The target is a DUF3791 domain-containing protein from Actinobacillus pleuropneumoniae, possibly one domain of it. Its site is largely helical, with nonpolar side chains set among charged ones.

Target sequence: MNANAVLLQRKYARIIIALSGKLNISLADALDKFMFSKTYILMREGIGDTHCLPDDYLVEDLIQEYR

Starting binder, a 93-residue minibinder: EKEILEEAEKANGGMSIEELKSLLKELADKVSDDEPDEKDIVKLAKAIIDSLEDQKEVAKYDEEIRKRYLEKKVEARGFIDSLIEYLKEKLEQ

The binder's third helix lies against target Arg10, Ala13, Ile16, Ile17, Leu27 and Leu31, while its fourth covers the region around Tyr12, Met35 and Tyr40. Every structure and binding effect here comes from computation, not experiment.

Edited residues are always the binder's. Each mutant is built on the baseline, the best design so far, and compared with it.

## Mutant 1

Asp37 forms a salt bridge with target Arg10, and Phe79 rests against target Gln9, Tyr12, Met35 and Tyr40. What's the likely effect of glutamate in place of Asp37 and asparagine in place of Phe79?

Result: Likely a loss in binding, with no reliable placement on the target. Small, polar asparagine may leave a nonpolar pocket unfilled, though either edit could be responsible.

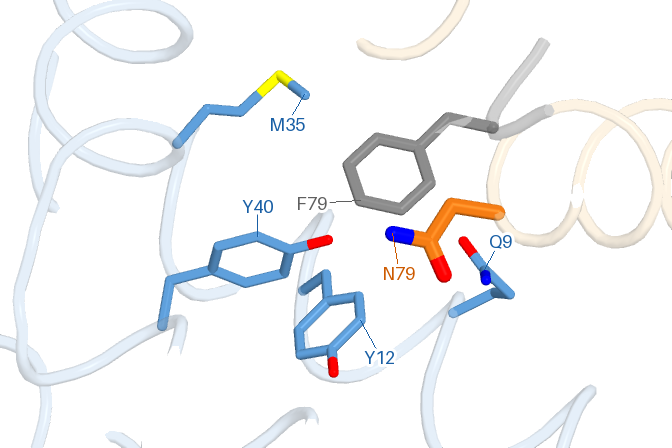
Asparagine in place of Phe79, overlaid on the baseline pose, with the old side chain gray, the new orange, and target Gln9, Tyr12, Met35 and Tyr40 blue. In every panel, a dashed line is a polar contact in that particular model; the text goes by what most predictions agree on, which may be fewer bonds.

## Mutant 2

Glu35 sits in a loop without lasting target contacts. Would you expect aspartate in its place to help engagement?

Result: No, predicted engagement seems unaffected, and the baseline stands. Aspartate keeps the charge and likewise holds no contact.

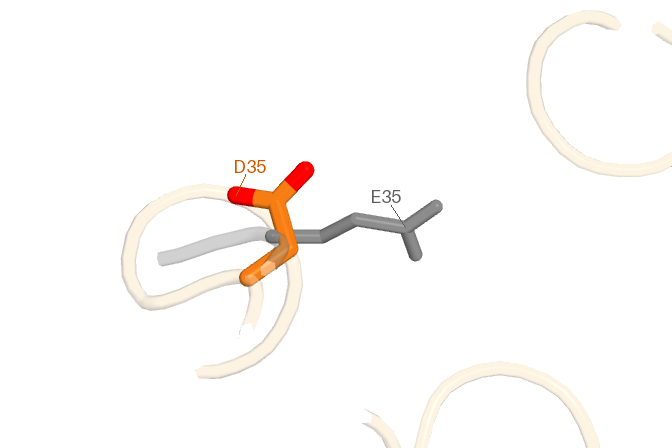
Aspartate in place of Glu35, with no target residue near enough to draw.

## Mutant 3

Leu44 touches target Ala13 and Ile16, Phe79 occupies its pocket, and Tyr86 hydrogen-bonds to target Arg10. What happens to binding with isoleucine in place of Leu44, tyrosine in place of Phe79 and arginine in place of Tyr86?

Result: It likely goes down, and the docking becomes uncertain. Repulsion between the new arginine and target Arg10 is one possible cause.

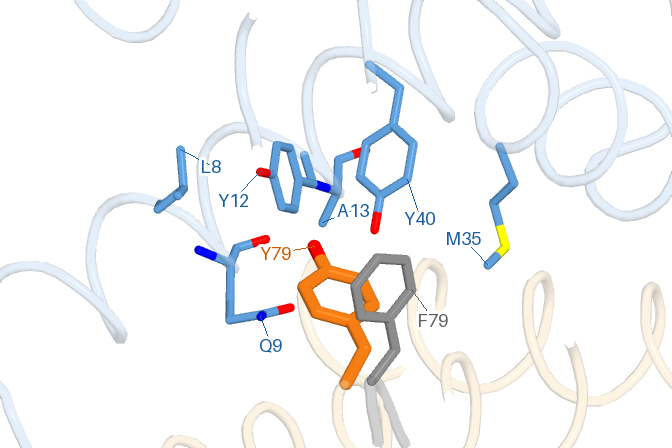
Tyrosine in place of Phe79, overlaid on the baseline pose near target Tyr12, Met35 and Tyr40.

## Mutant 4

Is alanine in place of Leu44, the neighbor of target Ala13 and Ile16, likely to harm binding?

Result: Yes, likely harmful, and no dependable pose emerges. A lone methyl group probably covers too little of this nonpolar patch.

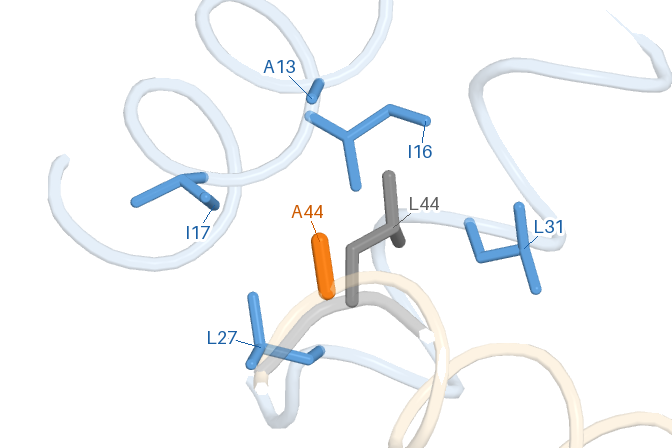
Alanine in place of Leu44, overlaid on the baseline pose near target Ala13, Ile16 and Ile17.

## Mutant 5

What would you expect from tryptophan in place of Asp37, the salt-bridge partner of target Arg10?

Result: Expect weaker binding, with the binder's position unresolved. A bulky, neutral ring cannot pair charges with arginine, which probably contributes.

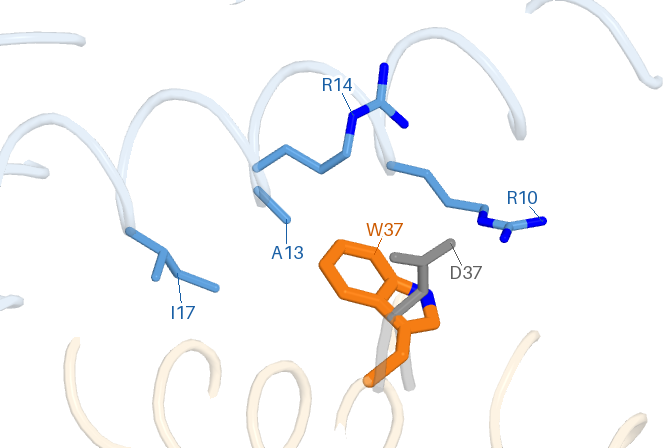
Tryptophan in place of Asp37, beside target Arg10, Ala13, Arg14 and Ile17.

## Mutant 6

Asp37 pairs with target Arg10, Tyr69 grazes target Phe36, and Glu89 has no regular partner. Is it worth putting serine in place of Asp37, alanine in place of Tyr69 and isoleucine in place of Glu89?

Result: Probably not; binding is predicted to fall, and the complex is poorly defined. The lost charge at 37 is a suspect, though not isolated here.

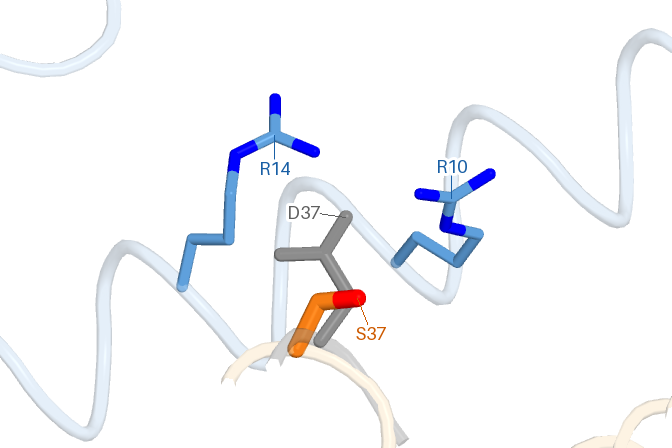
Serine in place of Asp37, overlaid on the baseline pose near target Arg10 and Arg14.

## Mutant 7

Leu44 meets target Ala13 and Ile16, while Lys72 and Glu75 form salt bridges with target Asp32 and Arg44, respectively. What's the likely effect of phenylalanine in place of Leu44, arginine in place of Lys72 and asparagine in place of Glu75?

Result: Likely a loss in binding, without a trustworthy pose. Crowding at 44 or the missing charge at 75 could be to blame.

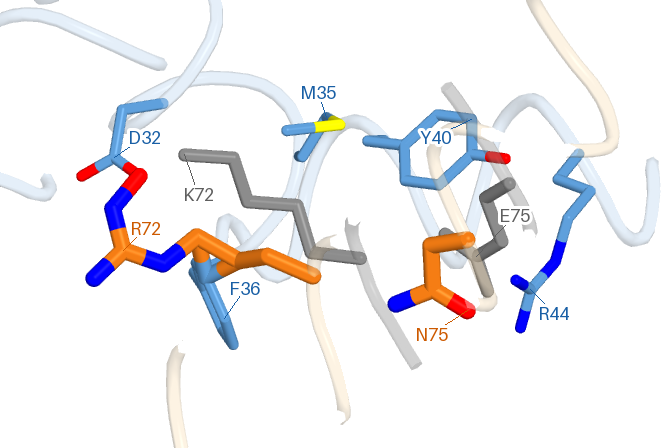
Arginine in place of Lys72 and asparagine in place of Glu75, near target Asp32, Met35, Phe36 and Arg44.

## Mutant 8

Glu35 has no stable contact, and Phe79 lies among target Gln9, Tyr12, Met35 and Tyr40. Would you expect aspartate in place of Glu35 and tryptophan in place of Phe79 to help engagement?

Result: Yes, a large gain is predicted, and both edits enter the baseline. Trp79 keeps all those neighbors and reaches target Phe34. Since Asp35 alone is neutral, the larger ring probably earns the gain by filling the pocket better. Binder Ser51 also gains a hydrogen bond to target Asp32, while binder Tyr86 leaves Arg10.

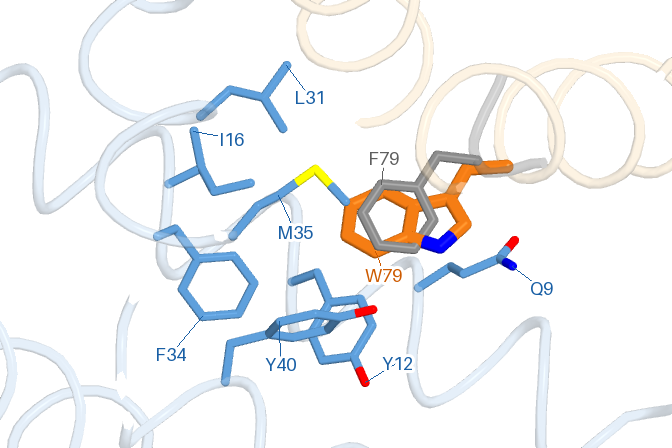
Tryptophan in place of Phe79, among target Gln9, Tyr12, Phe34, Met35 and Tyr40.

## Mutant 9

Asp40 and Lys43 touch target Ile17, and Leu44 touches target Ala13. What happens to binding with histidine in place of Asp40, glutamate in place of Lys43 and methionine in place of Leu44?

Result: It likely goes down, so the baseline stays. Those contacts survive and His40 adds target Arg14, so the contacts offer little explanation. Removing an acid near that arginine may matter.

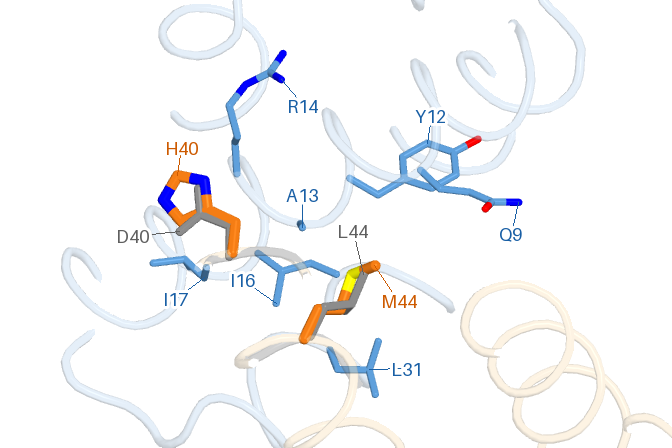
Methionine in place of Leu44 and histidine in place of Asp40, near target Ala13, Arg14 and Ile17.

## Mutant 10

Leu44 touches target Ala13, Lys72 lies along target Met35 and Phe36, and Glu75 touches target Met35 and Tyr40 while pairing with Arg44. Is methionine in place of Leu44, with arginine in place of Lys72 and glutamine in place of Glu75, likely to harm binding?

Result: Yes, likely harmful. Met44 reaches more target residues, but Arg72 loses Phe36, and Gln75 trades the salt bridge for a hydrogen bond. Without the acid, repulsion between binder Arg72 and target Arg44 may go unbalanced.

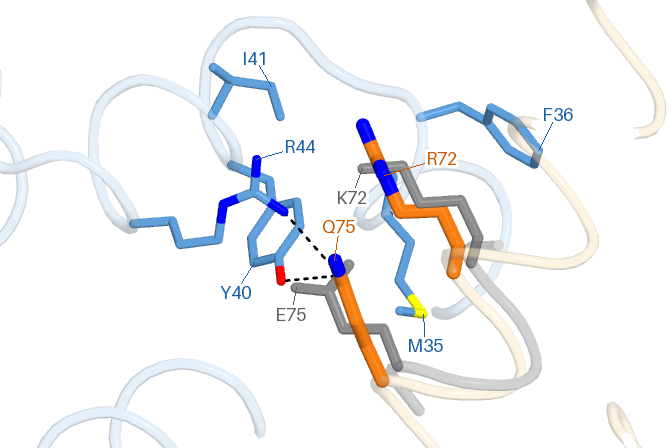
Arginine in place of Lys72 and glutamine in place of Glu75, near target Met35, Phe36, Tyr40 and Arg44.

## Mutant 11

Glu1, Glu38 and Leu52 make no persistent target contacts. What would you expect from serine in place of Glu1, leucine in place of Glu38 and phenylalanine in place of Leu52?

Result: Expect stronger binding, probably; all three carry forward. None gains a steady contact, although binder Tyr86 now meets target Met1. The effect may be indirect, and no single edit can be credited.

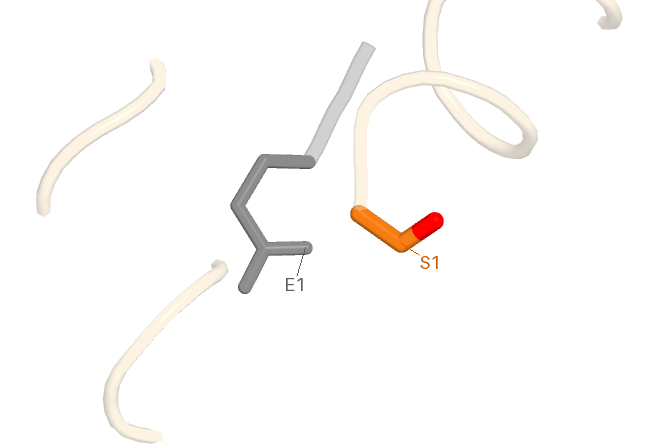
Serine in place of Glu1, with no target residue close enough to show.

## Mutant 12

Asp37 pairs with target Arg10, Lys43 covers target Ile17 and Leu27, and Ser51 hydrogen-bonds to target Asp32. Is it worth trying glutamate in place of Asp37, glycine in place of Lys43 and histidine in place of Ser51?

Result: Probably not; binding is predicted to fall. Glu37 loses its partner, Gly43 only brushes Leu27, and His51 rests on target Leu31 without the hydrogen bond. Any of these losses could contribute.

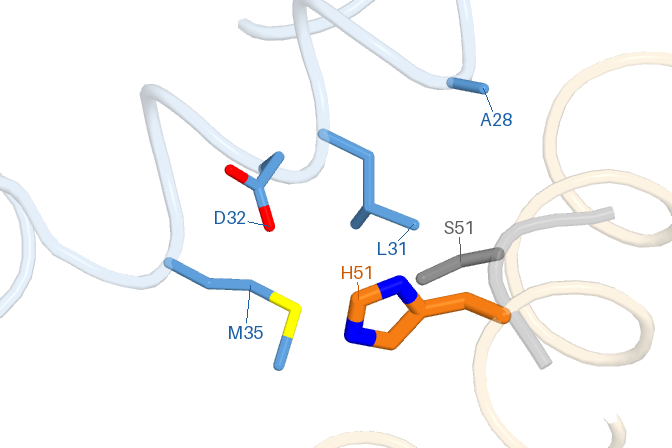
Histidine in place of Ser51, beside target Ala28, Leu31, Asp32 and Met35.

## Mutant 13

Ile41 presses against target Arg10. What's the likely effect of threonine in its place?

Result: Likely a gain in binding, making this the new baseline. Thr41 scarcely meets Arg10, which now hydrogen-bonds to binder Tyr86 and keeps its salt bridge with binder Asp37. The smaller side chain may give the arginine room to settle between its polar partners.

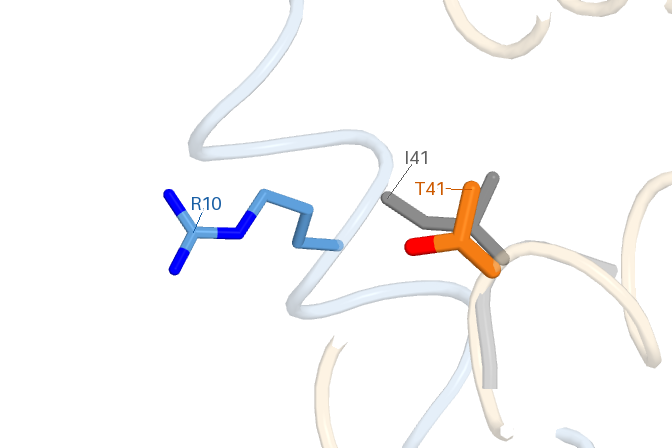
Threonine in place of Ile41, beside target Arg10.

## Mutant 14

Asp37, Leu44 and Ser51 contact target Arg10, Ala13 and Asp32, respectively. Would you expect glutamate in place of Asp37, valine in place of Leu44 and histidine in place of Ser51 to help engagement?

Result: No, it should hinder engagement greatly. The salt bridge survives and Val44 adds target Ile17, but His51 touches target Leu31 and Asp32 without a hydrogen bond. Binder Lys43 also loses Ile17 and Leu27, suggesting that the helix shifts.

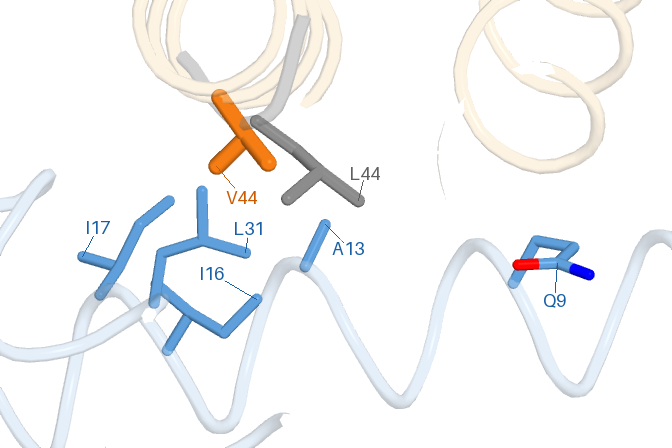
Valine in place of Leu44, near target Ala13, Ile16 and Ile17.

## Mutant 15

Arg68 just skims target Phe36. What happens to binding with glutamine in its place?

Result: It likely stays put, and the edit is not kept. Glutamine's contact is equally faint, so this position probably contributes little.

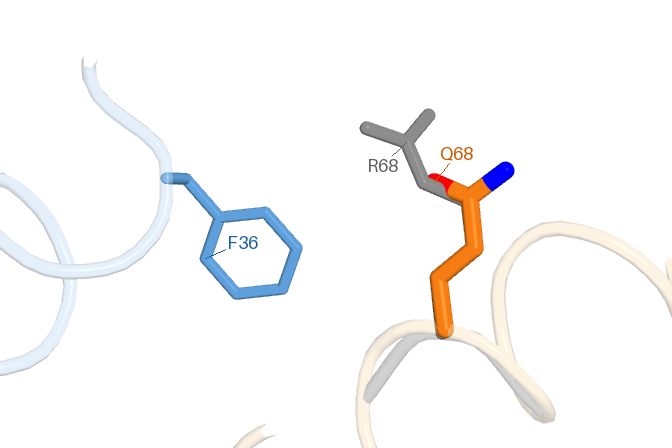
Glutamine in place of Arg68, beside target Phe36.

## Mutant 16

Glu9, in the first helix, has no lasting target contact, and Leu44 touches target Ala13. Is lysine in place of Glu9, with valine in place of Leu44, likely to harm binding?

Result: Yes, likely harmful. Val44 adds target Ile16 and Ile17, but target Arg10 switches its salt bridge from binder Asp37 to Asp35. The shorter, branched valine may reseat the helix, though the lysine's role is unresolved.

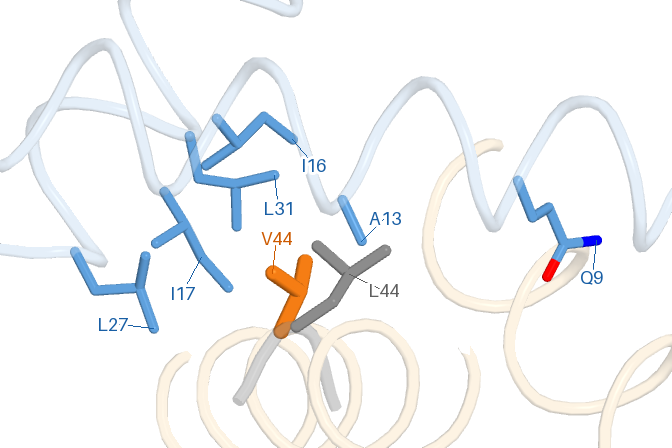
Valine in place of Leu44, among target Ala13, Ile16, Ile17 and Leu31.

## Mutant 17

Asp40 lies against target Ile17. What would you expect from methionine in its place?

Result: Expect much weaker binding, according to the prediction. Met40 keeps Ile17 and adds target Arg10, Ala13 and Arg14, so wider contact is not enough. A short acid probably suits these arginines better than a long, neutral chain.

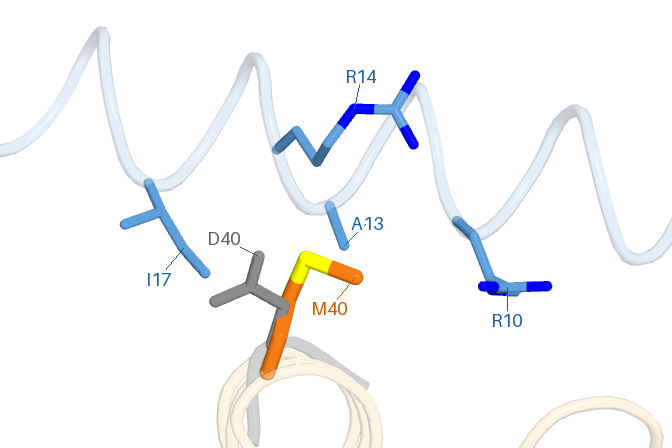
Methionine in place of Asp40, among target Arg10, Ala13, Arg14 and Ile17.

## Mutant 18

Asp37 pairs with target Arg10, and Ser51 hydrogen-bonds to target Asp32. Is it worth putting glutamate in place of Asp37 and histidine in place of Ser51?

Result: Probably not; binding is predicted to fall sharply, so mutant 14's valine is not needed for a large loss. Glu37 keeps the salt bridge, while His51 again gives up the hydrogen bond and leans on target Leu31. That makes histidine a suspect, but it is never tested without Glu37.

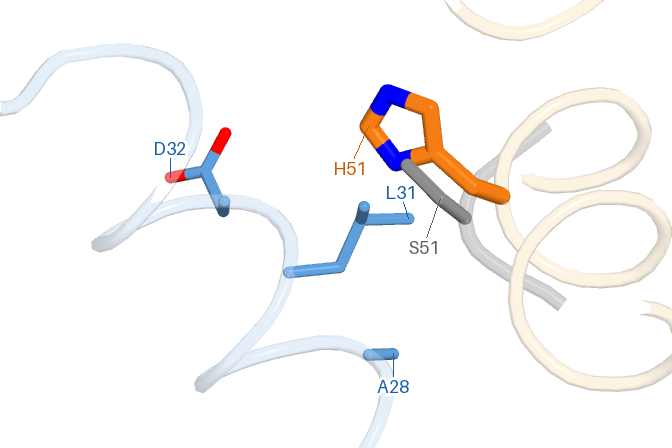
Histidine in place of Ser51, beside target Ala28, Leu31 and Asp32.

## What this target wants

The best design is mutant 13, predicted to bind far better than the start, with a confidently modelled interface. It carries Ser1, Asp35, Leu38, Thr41, Phe52 and Trp79.

Final sequence: SKEILEEAEKANGGMSIEELKSLLKELADKVSDDDPDLKDTVKLAKAIIDSFEDQKEVAKYDEEIRKRYLEKKVEARGWIDSLIEYLKEKLEQ

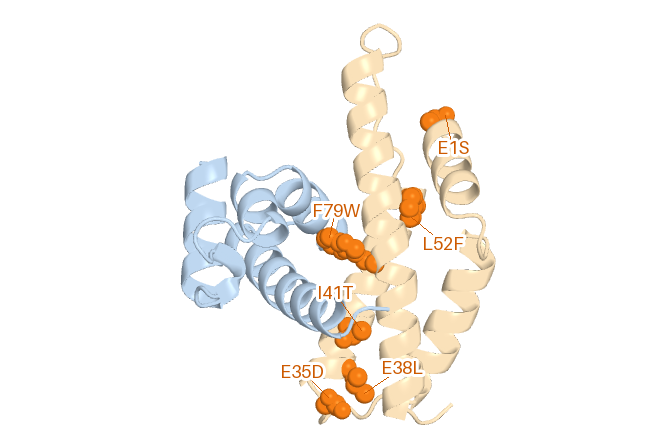
The final complex, with the target pale blue, the binder pale orange, and side chains that differ from the start as orange spheres.

The predictions favor a large aromatic at binder position 79, with tryptophan filling the pocket lined by target Tyr12, Phe34, Met35 and Tyr40. They favor leucine at 44 over target Ala13, with binder Ala47 and Ile48 covering target Leu27 and Leu31.

Around this nonpolar core, they favor acids near the target's arginines: Asp37 and Asp40 toward Arg10 and Arg14, and Glu75 toward Arg44. Target Arg10 also seems to prefer the smaller threonine at binder position 41, with Tyr86 as a hydrogen-bond partner. Binder Lys43, Ser51 and Lys72 look worth keeping, though they are only tested alongside other edits.

The predictions argue against shrinking binder Leu44, replacing Asp37 or Asp40 with bulky neutral residues, and combining Glu37 with His51. Extra contacts do not reliably help when they cost a well-placed charge or hydrogen bond.